Scientist: The surface our binder covers is a short strand, the loops nearby and parts of two helices on tRNA-specific adenosine deaminase from Bacteroidota. The binder is a 77-residue minibinder.

The target sequence is: MNNSHEFYMKKALIEAERGATEDEVPVGAIVVHENIVIAKSYNLCIKLCDPTAHAEIQVITAACNYLQSRYLNECILYTTLEPCNMCSGAMYWAKLGHLVYGAEDRKKGFSQFKNNLIHPKTKITKGILQYESSLLLSDFFKKKRNLKEN

The starting binder is: MKLTPADVEYRLALGERLFREYMEMMGKALGKNPIRATILFKRYLRRKGLEEEVMPDNARYVSRLQSLLERIFEAAQ

The predicted pose of the binder on its target:
Amino acid sequence: MNNSHEFYMKKALIEAERGATEDEVPVGAIVVHENIVIAKSYNLCIKLCDPTAHAEIQVITAACNYLQSRYLNECILYTTLEPCNMCSGAMYWAKLGHLVYGAEDRKKGFSQFKNNLIHPKTKITKGILQYESSLLLSDFFKKKRNLKEN
Amino acid sequence: MKLTPADVEYRLALGERLFREYMEMMGKALGKNPIRATILFKRYLRRKGLEEEVMPDNARYVSRLQSLLERIFEAAQ
């Protein structure tokens, strides 16, 4: 079901767009377990005044709560932007089965670090709807620059 | 798995019927969270050997079924 990754990434993009309307960096995430979406969220770092309130952290917490399990080894996490190492560490502790991400983050993405925290058993799929994810981010930061200059 | 429109209609109707029966059987044991109720229902279907018939491996279909079941559950609260 490779087409299912695009289907679910579109749902993560909807969450990212919600973040953008609330003036958050538009990163969205969902967790899927056996084709059921069990958690969805977007970046809330500004709204909550919490530098750890990344979309990924929120969906990991929510998914574990809905499953009543500390582990997400049968779950797929979809996120619109390559996770940072903090979120990679959260995925490690959750024993996440599969990470799927859209746009690369060449500055803060886990792949920029030799000693990233991704669990060795976590399957990684990248680039799913990456153009759409990248465009949303670039449009957001372009708009923020223009507002500051005016 | 590919599903025809008739397959989708049949399976959605079956899923709704079985879920309503499941809710009647479980009552308060399902709690108040529609996502959790759906997860418990899927486990129930697996135990009964009905999971593949009601929830075949088709993301679009399962997403439609999930939305339907959650609406049914919420309406019953």
């Amino acid at each position: 079901m490779n087409n299912s990754h695009e289907f679910y990434m579109k749902k993560a993009l909807i969450e990212a767009e919600r973040g953008a309307t609330e003036d958050e960096v538009p990163v969205g995430a969902i967790v899927v377990h056996e084709n059921i979406v069990i958690a969805k969220s977007y970046n809330l770092c500004i709204k909550l005044c919490d530098p750890t309130a990344h979309a990924e952290i929120q969906v990991i917490t929510a998914a574990c709560n809905y499953l009543q399990s500390r582990y997400l080894n049968e779950c797929i996490l979809y996120t619109t932007l390559e996770p940072c190492n903090m979120c990679s560490g959260a995925m490690y502790w959750a024993k996440l089965g599969h990470l799927v991400y859209g746009a690369e983050d060449r500055k803060k993405g886990f792949s920029q670090f030799k000693n990233n925290l991704i669990h060795p058993k976590t399957k990684i799929t990248k680039g799913i709807l990456q153009y759409e994810s990248s465009l949303l981010l670039s449009d957001f930061f372009k708009k923020k620059r223009n507002l500051k200059e005016n | 798995m590919k599903l025809t429109p008739a397959d989708v209609e049949y399976r959605l109707a079956l899923g709704e019927r079985l879920f309503r029966e499941y809710m009647e059987m479980m009552g308060k044991a399902l709690g108040k969270n529609p996502i959790r109720a759906t997860i418990l229902f899927k486990r129930y279907l697996r135990r009964k050997g009905l999971e593949e018939e009601v929830m075949p491996d088709n993301a679009r279909y399962v997403s439609r079924l999930q939305s339907l079941l959650e609406r049914i559950f919420e309406a019953a609260q």

What does that surface offer?

Colleague: The target's strand carries I36, V37 and I38, just after loop residues E34 and N35. One helix supplies S4, F7, Y8 and K11, and another supplies Y66 and L67, followed by Q68 in a loop. Every structure and binding effect we discuss is computed, not measured.

Scientist: Take each mutant against the parent, meaning the best design so far. In the model, does S63V in the binder's helix 4 tighten or loosen the complex?

Colleague: It loosens the modelled complex, so we keep the starting design. Valine replaces a hydroxyl with a nonpolar group, but neither version has a reliable position on the target, so contacts cannot explain the result.

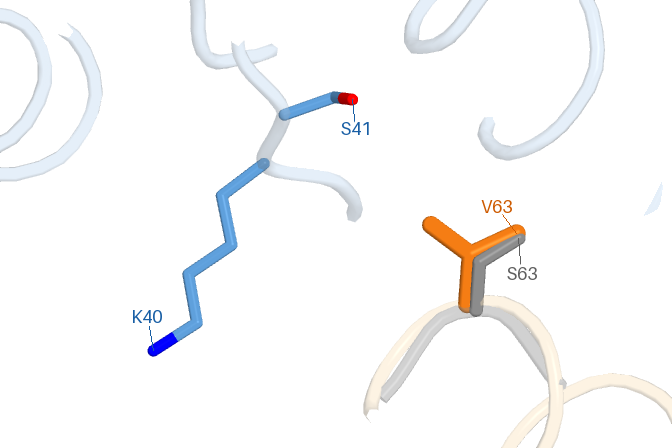
S63V near target K40 and S41, with the old binder overlaid on the new pose, the old side chain gray, the new one orange and target residues blue. In every panel, a dashed line is a polar contact in that particular model; the text follows the consensus of the predictions, so the two can differ.

Scientist: Is M55F, in a binder loop, bad news for binding?

Colleague: No, good news: predicted binding rises, and this mutant becomes the parent. The binder now has a defined placement, with F55 against target I36. A rigid aromatic ring probably covers that hydrophobic side chain better than flexible methionine does.

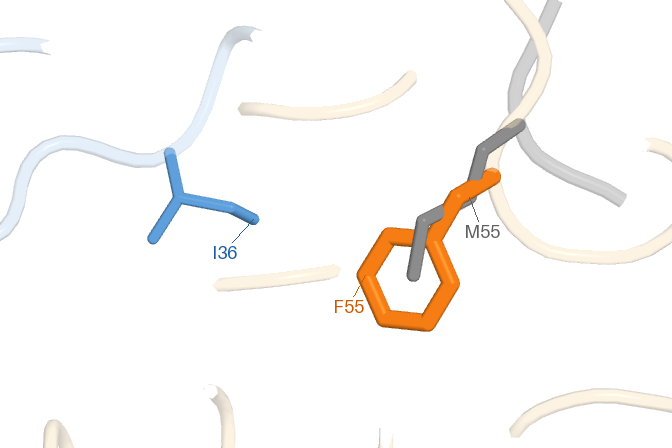
M55F with target I36.

Scientist: Does R36V in helix 2 make the binder stick better?

Colleague: No, predicted binding gets far worse. Binder R36 hydrogen-bonds to the backbone of target Y66 and rests against Q68, whereas the mutant has no clear docking position. Valine lacks both the reach and the side-chain donor, which likely explains the loss.

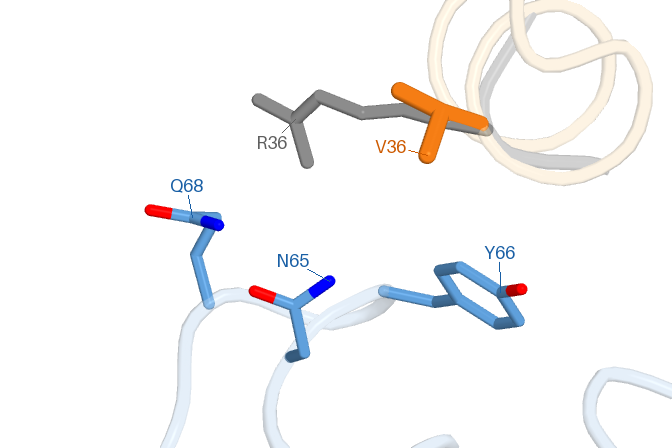
R36V overlaid on the parent's pose, with target N65, Y66 and Q68.

Scientist: True or false: V62D in helix 4 would cost the binder some binding.

Colleague: True, the prediction is weaker binding. Binder V62 sits against target N35, and with aspartate the placement becomes uncertain. Partly burying a charge there may be costly.

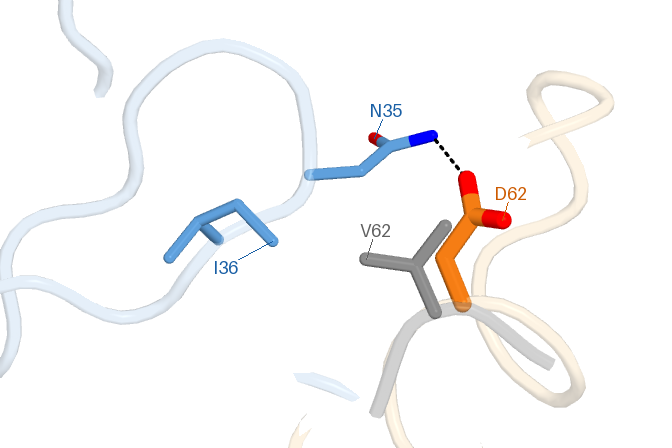
V62D with target N35 and I36.

Scientist: In which direction does S63D push binding?

Colleague: Upward in the model, and it is carried forward. Binder S63 touches target F7 and hydrogen-bonds to K11. Aspartate keeps the F7 contact and makes a salt bridge with K11. Charge pairing plausibly explains the gain, and the earlier valine offers the lysine no polar partner at all.

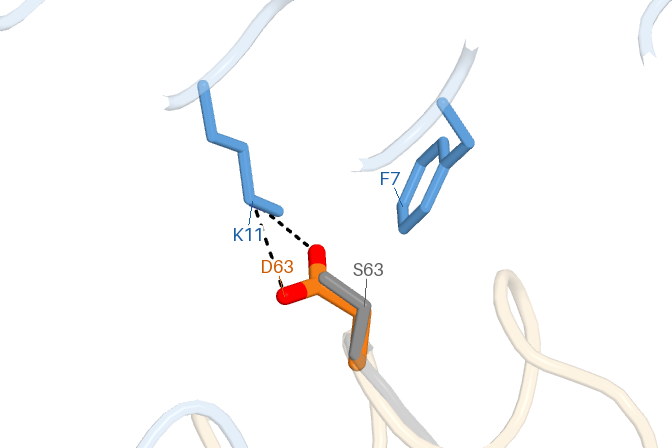
S63D with target F7 and K11.

Scientist: Does R46I in helix 2 leave binding unchanged?

Colleague: No, predicted binding drops sharply. Binder R46 forms a salt bridge with target E34, which isoleucine cannot do, and the mutant no longer docks convincingly. That suggests the charge pair helps anchor the helix.

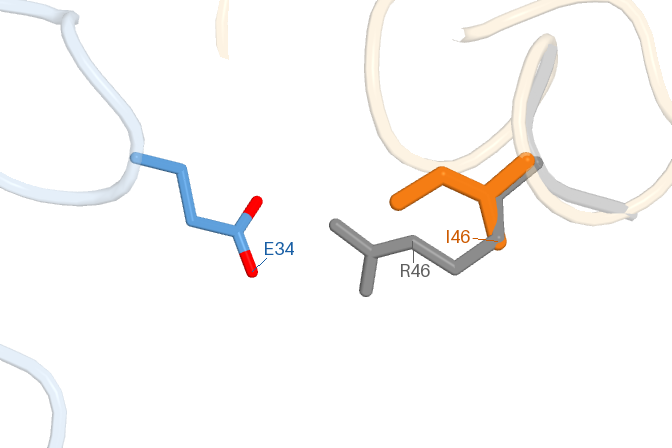
R46I overlaid on the parent's pose, with target E34.

Scientist: Do I35M, K42F and A59P together tighten or loosen the modelled complex?

Colleague: They loosen it greatly, leaving no dependable predicted placement. In the parent's helix 2, I35 lies against target I38 and Y66, while K42 pairs with target E34 and touches I36. Binder A59, in helix 4, meets target F7 and Y8. Altered packing, a lost charge or a helix disturbed by proline could each be responsible.

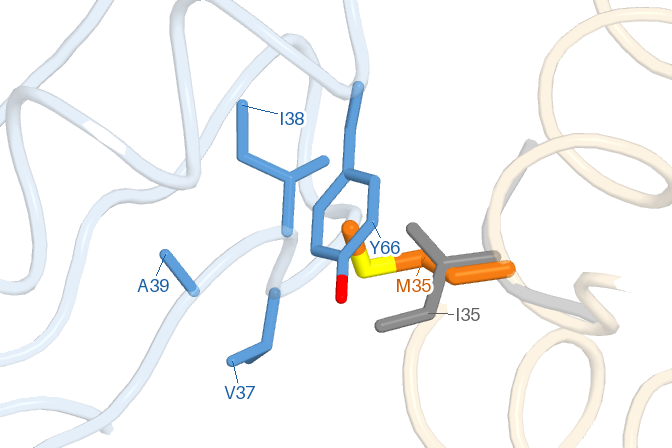
I35M overlaid on the parent's pose, with target V37, I38, A39 and Y66.

Scientist: Is R43L in helix 2 bad news for binding?

Colleague: Yes, predicted binding suffers badly, and the binder's position becomes unclear. Binder R43 only grazes target L67 in this parent, so its contacts do not explain so large a loss.

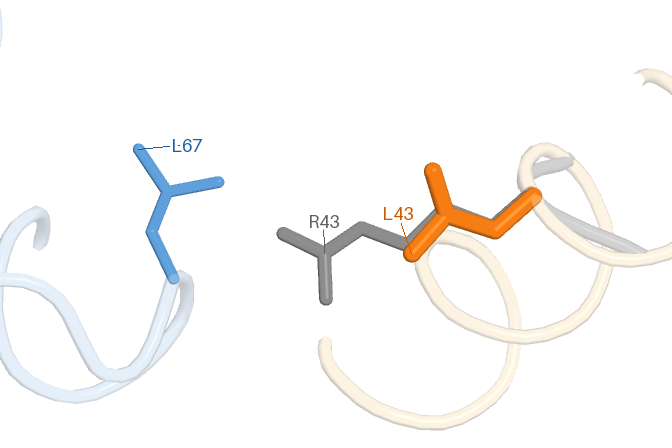
R43L overlaid on the parent's pose, with target L67.

Scientist: Would I39V, R46Y and D63V make the binder stick better?

Colleague: No, computed binding is far worse, with no settled placement. Binder I39, in helix 2, nestles among target I38, Y66 and L67, and valine would fill less of that space. The other mutations remove salt bridges to target E34 and K11. Their shares of the loss cannot be separated.

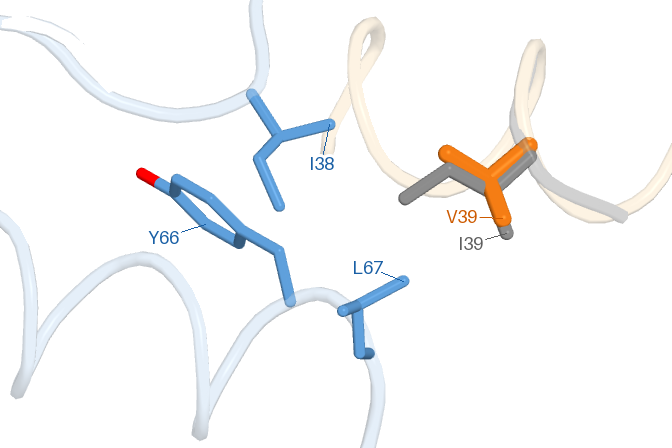
I39V overlaid on the parent's pose, with target I38, Y66 and L67.

Scientist: True or false: K28P, N33S and R60E would cost some binding.

Colleague: False; predicted binding improves, and all three enter the parent. Binder loop position 28 makes no lasting target contact before or after. At loop position 33, asparagine rests on target Y66, while serine only brushes it. Position 60, in helix 4, stays against target F7 despite the charge reversal. These contacts give no clear reason for the gain.

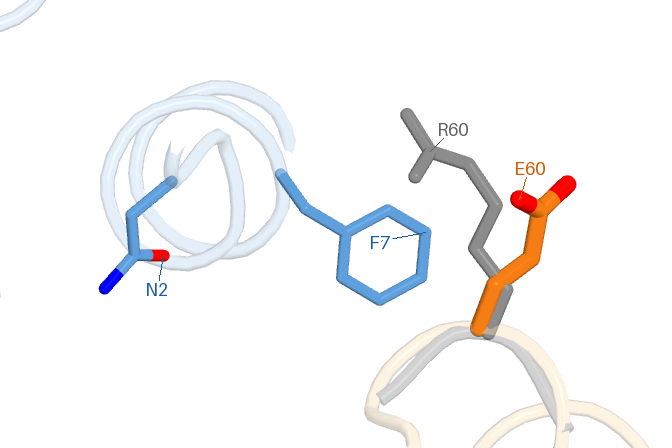
R60E with target N2 and F7.

Scientist: Which way do R46K and E60Q push binding?

Colleague: Downward, by prediction. Binder Q60 still meets target F7, but K46 loses arginine's salt bridge with target E34. Lysine may be too short to hold it, although removing the charge at 60 could also matter.

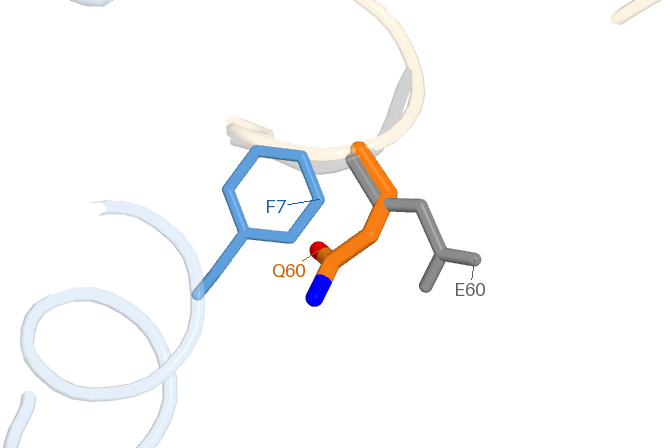
E60Q with target F7.

Scientist: Does S33N, restoring the original residue, leave binding unchanged?

Colleague: No, predicted binding goes down, so serine stays. Asparagine lies against target Y66 and hydrogen-bonds to it, where serine hardly reaches it. The contacts do not explain the loss, but this reversal suggests N33S contributes to the earlier gain.

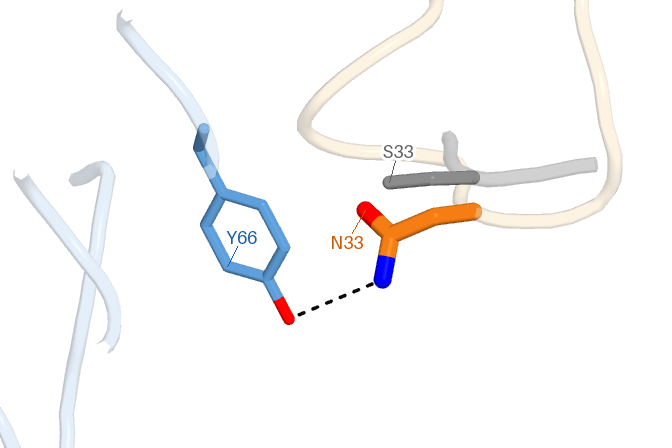
S33N with target Y66.

Scientist: Do I35L, R43W and R46N tighten or loosen the complex?

Colleague: They loosen the modelled complex severely, and docking becomes unreliable. In the current parent, R43 hydrogen-bonds to the backbone of target L67, R46 pairs with target E34, and I35 contacts target I38 and Y66. All three helix 2 contacts are disturbed at once, so no single mutation takes the blame.

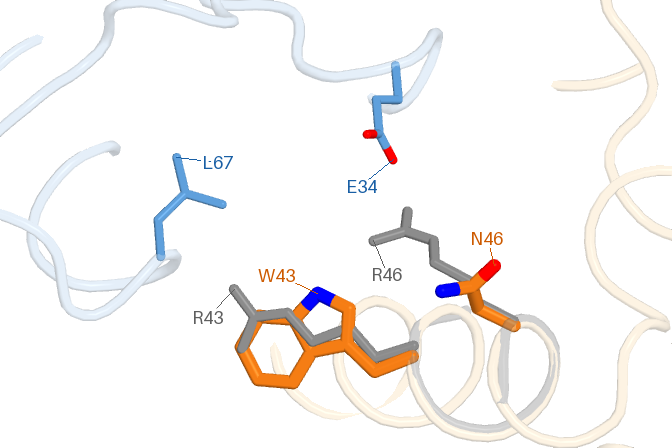
R43W and R46N overlaid on the parent's pose, with target E34 and L67.

Scientist: Are S33N, T38I and L68F together bad news for binding?

Colleague: No, the news is neutral: predicted binding is about the same, and the parent stays. Binder N33 sits more fully against target Y66 than serine does. Position 38, in helix 2, skims target I36 either way, and position 68, in helix 4, has no consistent target contact. Since S33N alone is unfavorable, one or both of the others may offset it.

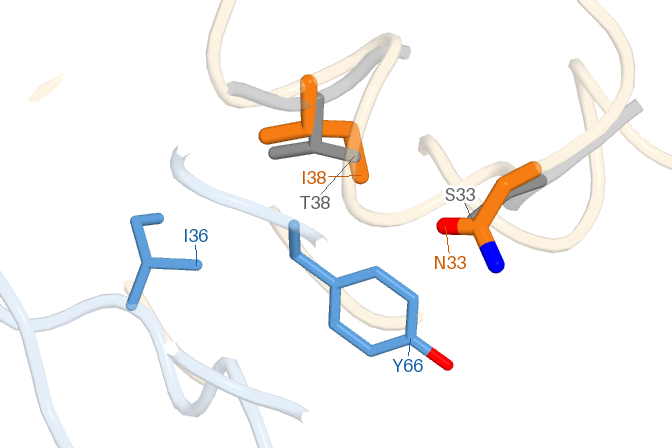
S33N and T38I with target I36 and Y66.

Scientist: Do T38I and E51D make the binder stick better?

Colleague: Yes, predicted binding improves, and both are kept. Binder position 38 still only skims target I36. In helix 3, E51 lies close to the like-charged target E34, while the shorter D51 has no persistent target contact. Less repulsion is a plausible reason, but neither mutation appears alone.

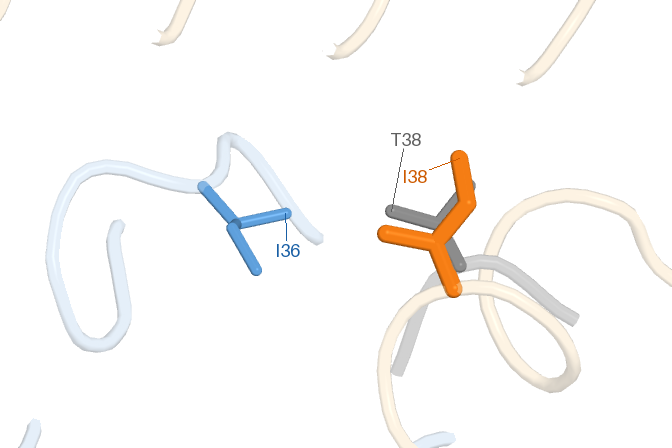
T38I with target I36.

Scientist: True or false: I35M alone would cost some binding.

Colleague: True, and the predicted loss is large. Methionine contacts target I38 and Y66 as isoleucine does, but binder Q66 loses its packing against target I36. Isoleucine's compact, branched shape may seat the binder in a way that supports contacts elsewhere.

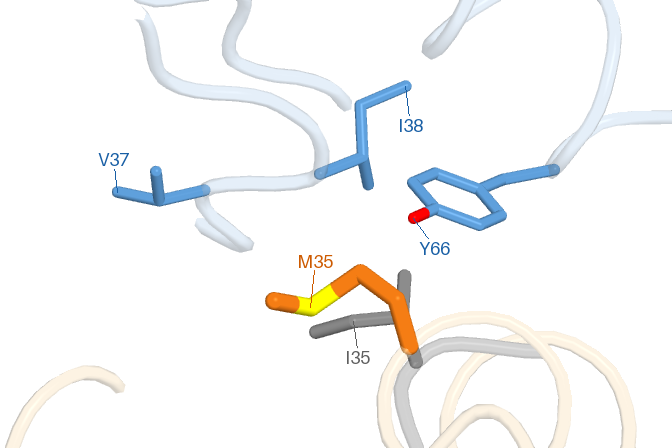
I35M with target V37, I38 and Y66.

Scientist: In which direction do R43F and R46N push binding?

Colleague: Steeply downward in the model, with no trustworthy placement. Phenylalanine cannot replace binder R43's hydrogen bond to the target L67 backbone, and asparagine cannot replace R46's salt bridge to target E34. Both losses probably matter, since each arginine is also sensitive to mutation alone.

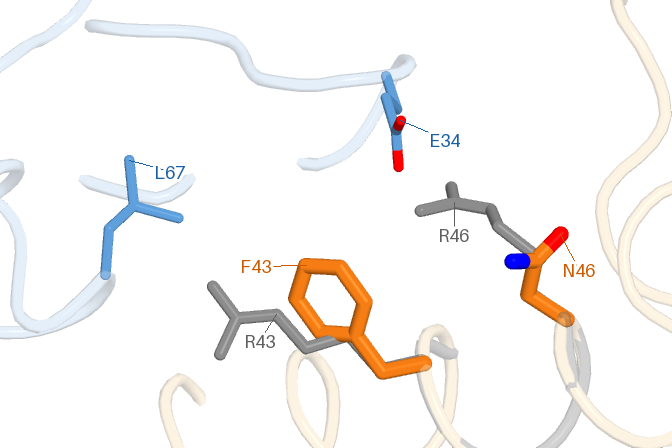
R43F and R46N overlaid on the parent's pose, with target E34 and L67.

Scientist: Which design is best overall?

Colleague: The one carrying K28P, N33S, T38I, E51D, M55F, R60E and S63D. It is predicted to bind far better than the start, with a confidently modelled interface.

Its sequence is: MKLTPADVEYRLALGERLFREYMEMMGPALGKSPIRAIILFKRYLRRKGLDEEVFPDNAEYVDRLQSLLERIFEAAQ

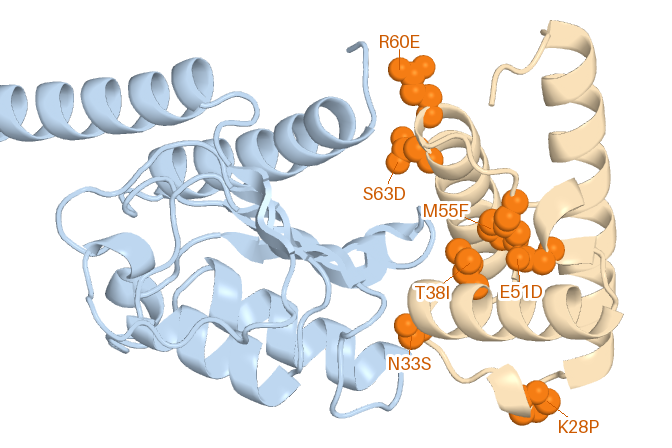
The whole final complex, with the target pale blue, the binder pale orange and side chains that differ from the start as orange spheres.

Scientist: What does this target want from a binder?

Colleague: The predictions favor closely fitted hydrophobic packing flanked by matched polar groups. On binder helix 2, that means isoleucines at 35 and 39 against target I38 and Y66, and arginines at 36 and 43 reaching the backbone of target Y66 and L67. Binder K42 and R46 supply positive charge for target E34. The evidence for I39 and K42 comes only from contacts and combined mutations.

Elsewhere on the binder, they favor aromatic F55 over target I36, nonpolar V62 beside target N35, acidic D63 facing target K11, and a small serine at 33. The modelled interface also has binder A59 and E60 against target F7, with hydrogen bonds from binder D57 to target N35 and from binder Q66 to the target V37 backbone.

They argue against replacing the interface arginines of helix 2, putting aspartate at 62, and perhaps letting an acidic side chain approach target E34. They also caution against choosing by contacts alone: methionine at 35 keeps its neighbors and asparagine at 33 can add a hydrogen bond, yet each on its own lowers predicted binding.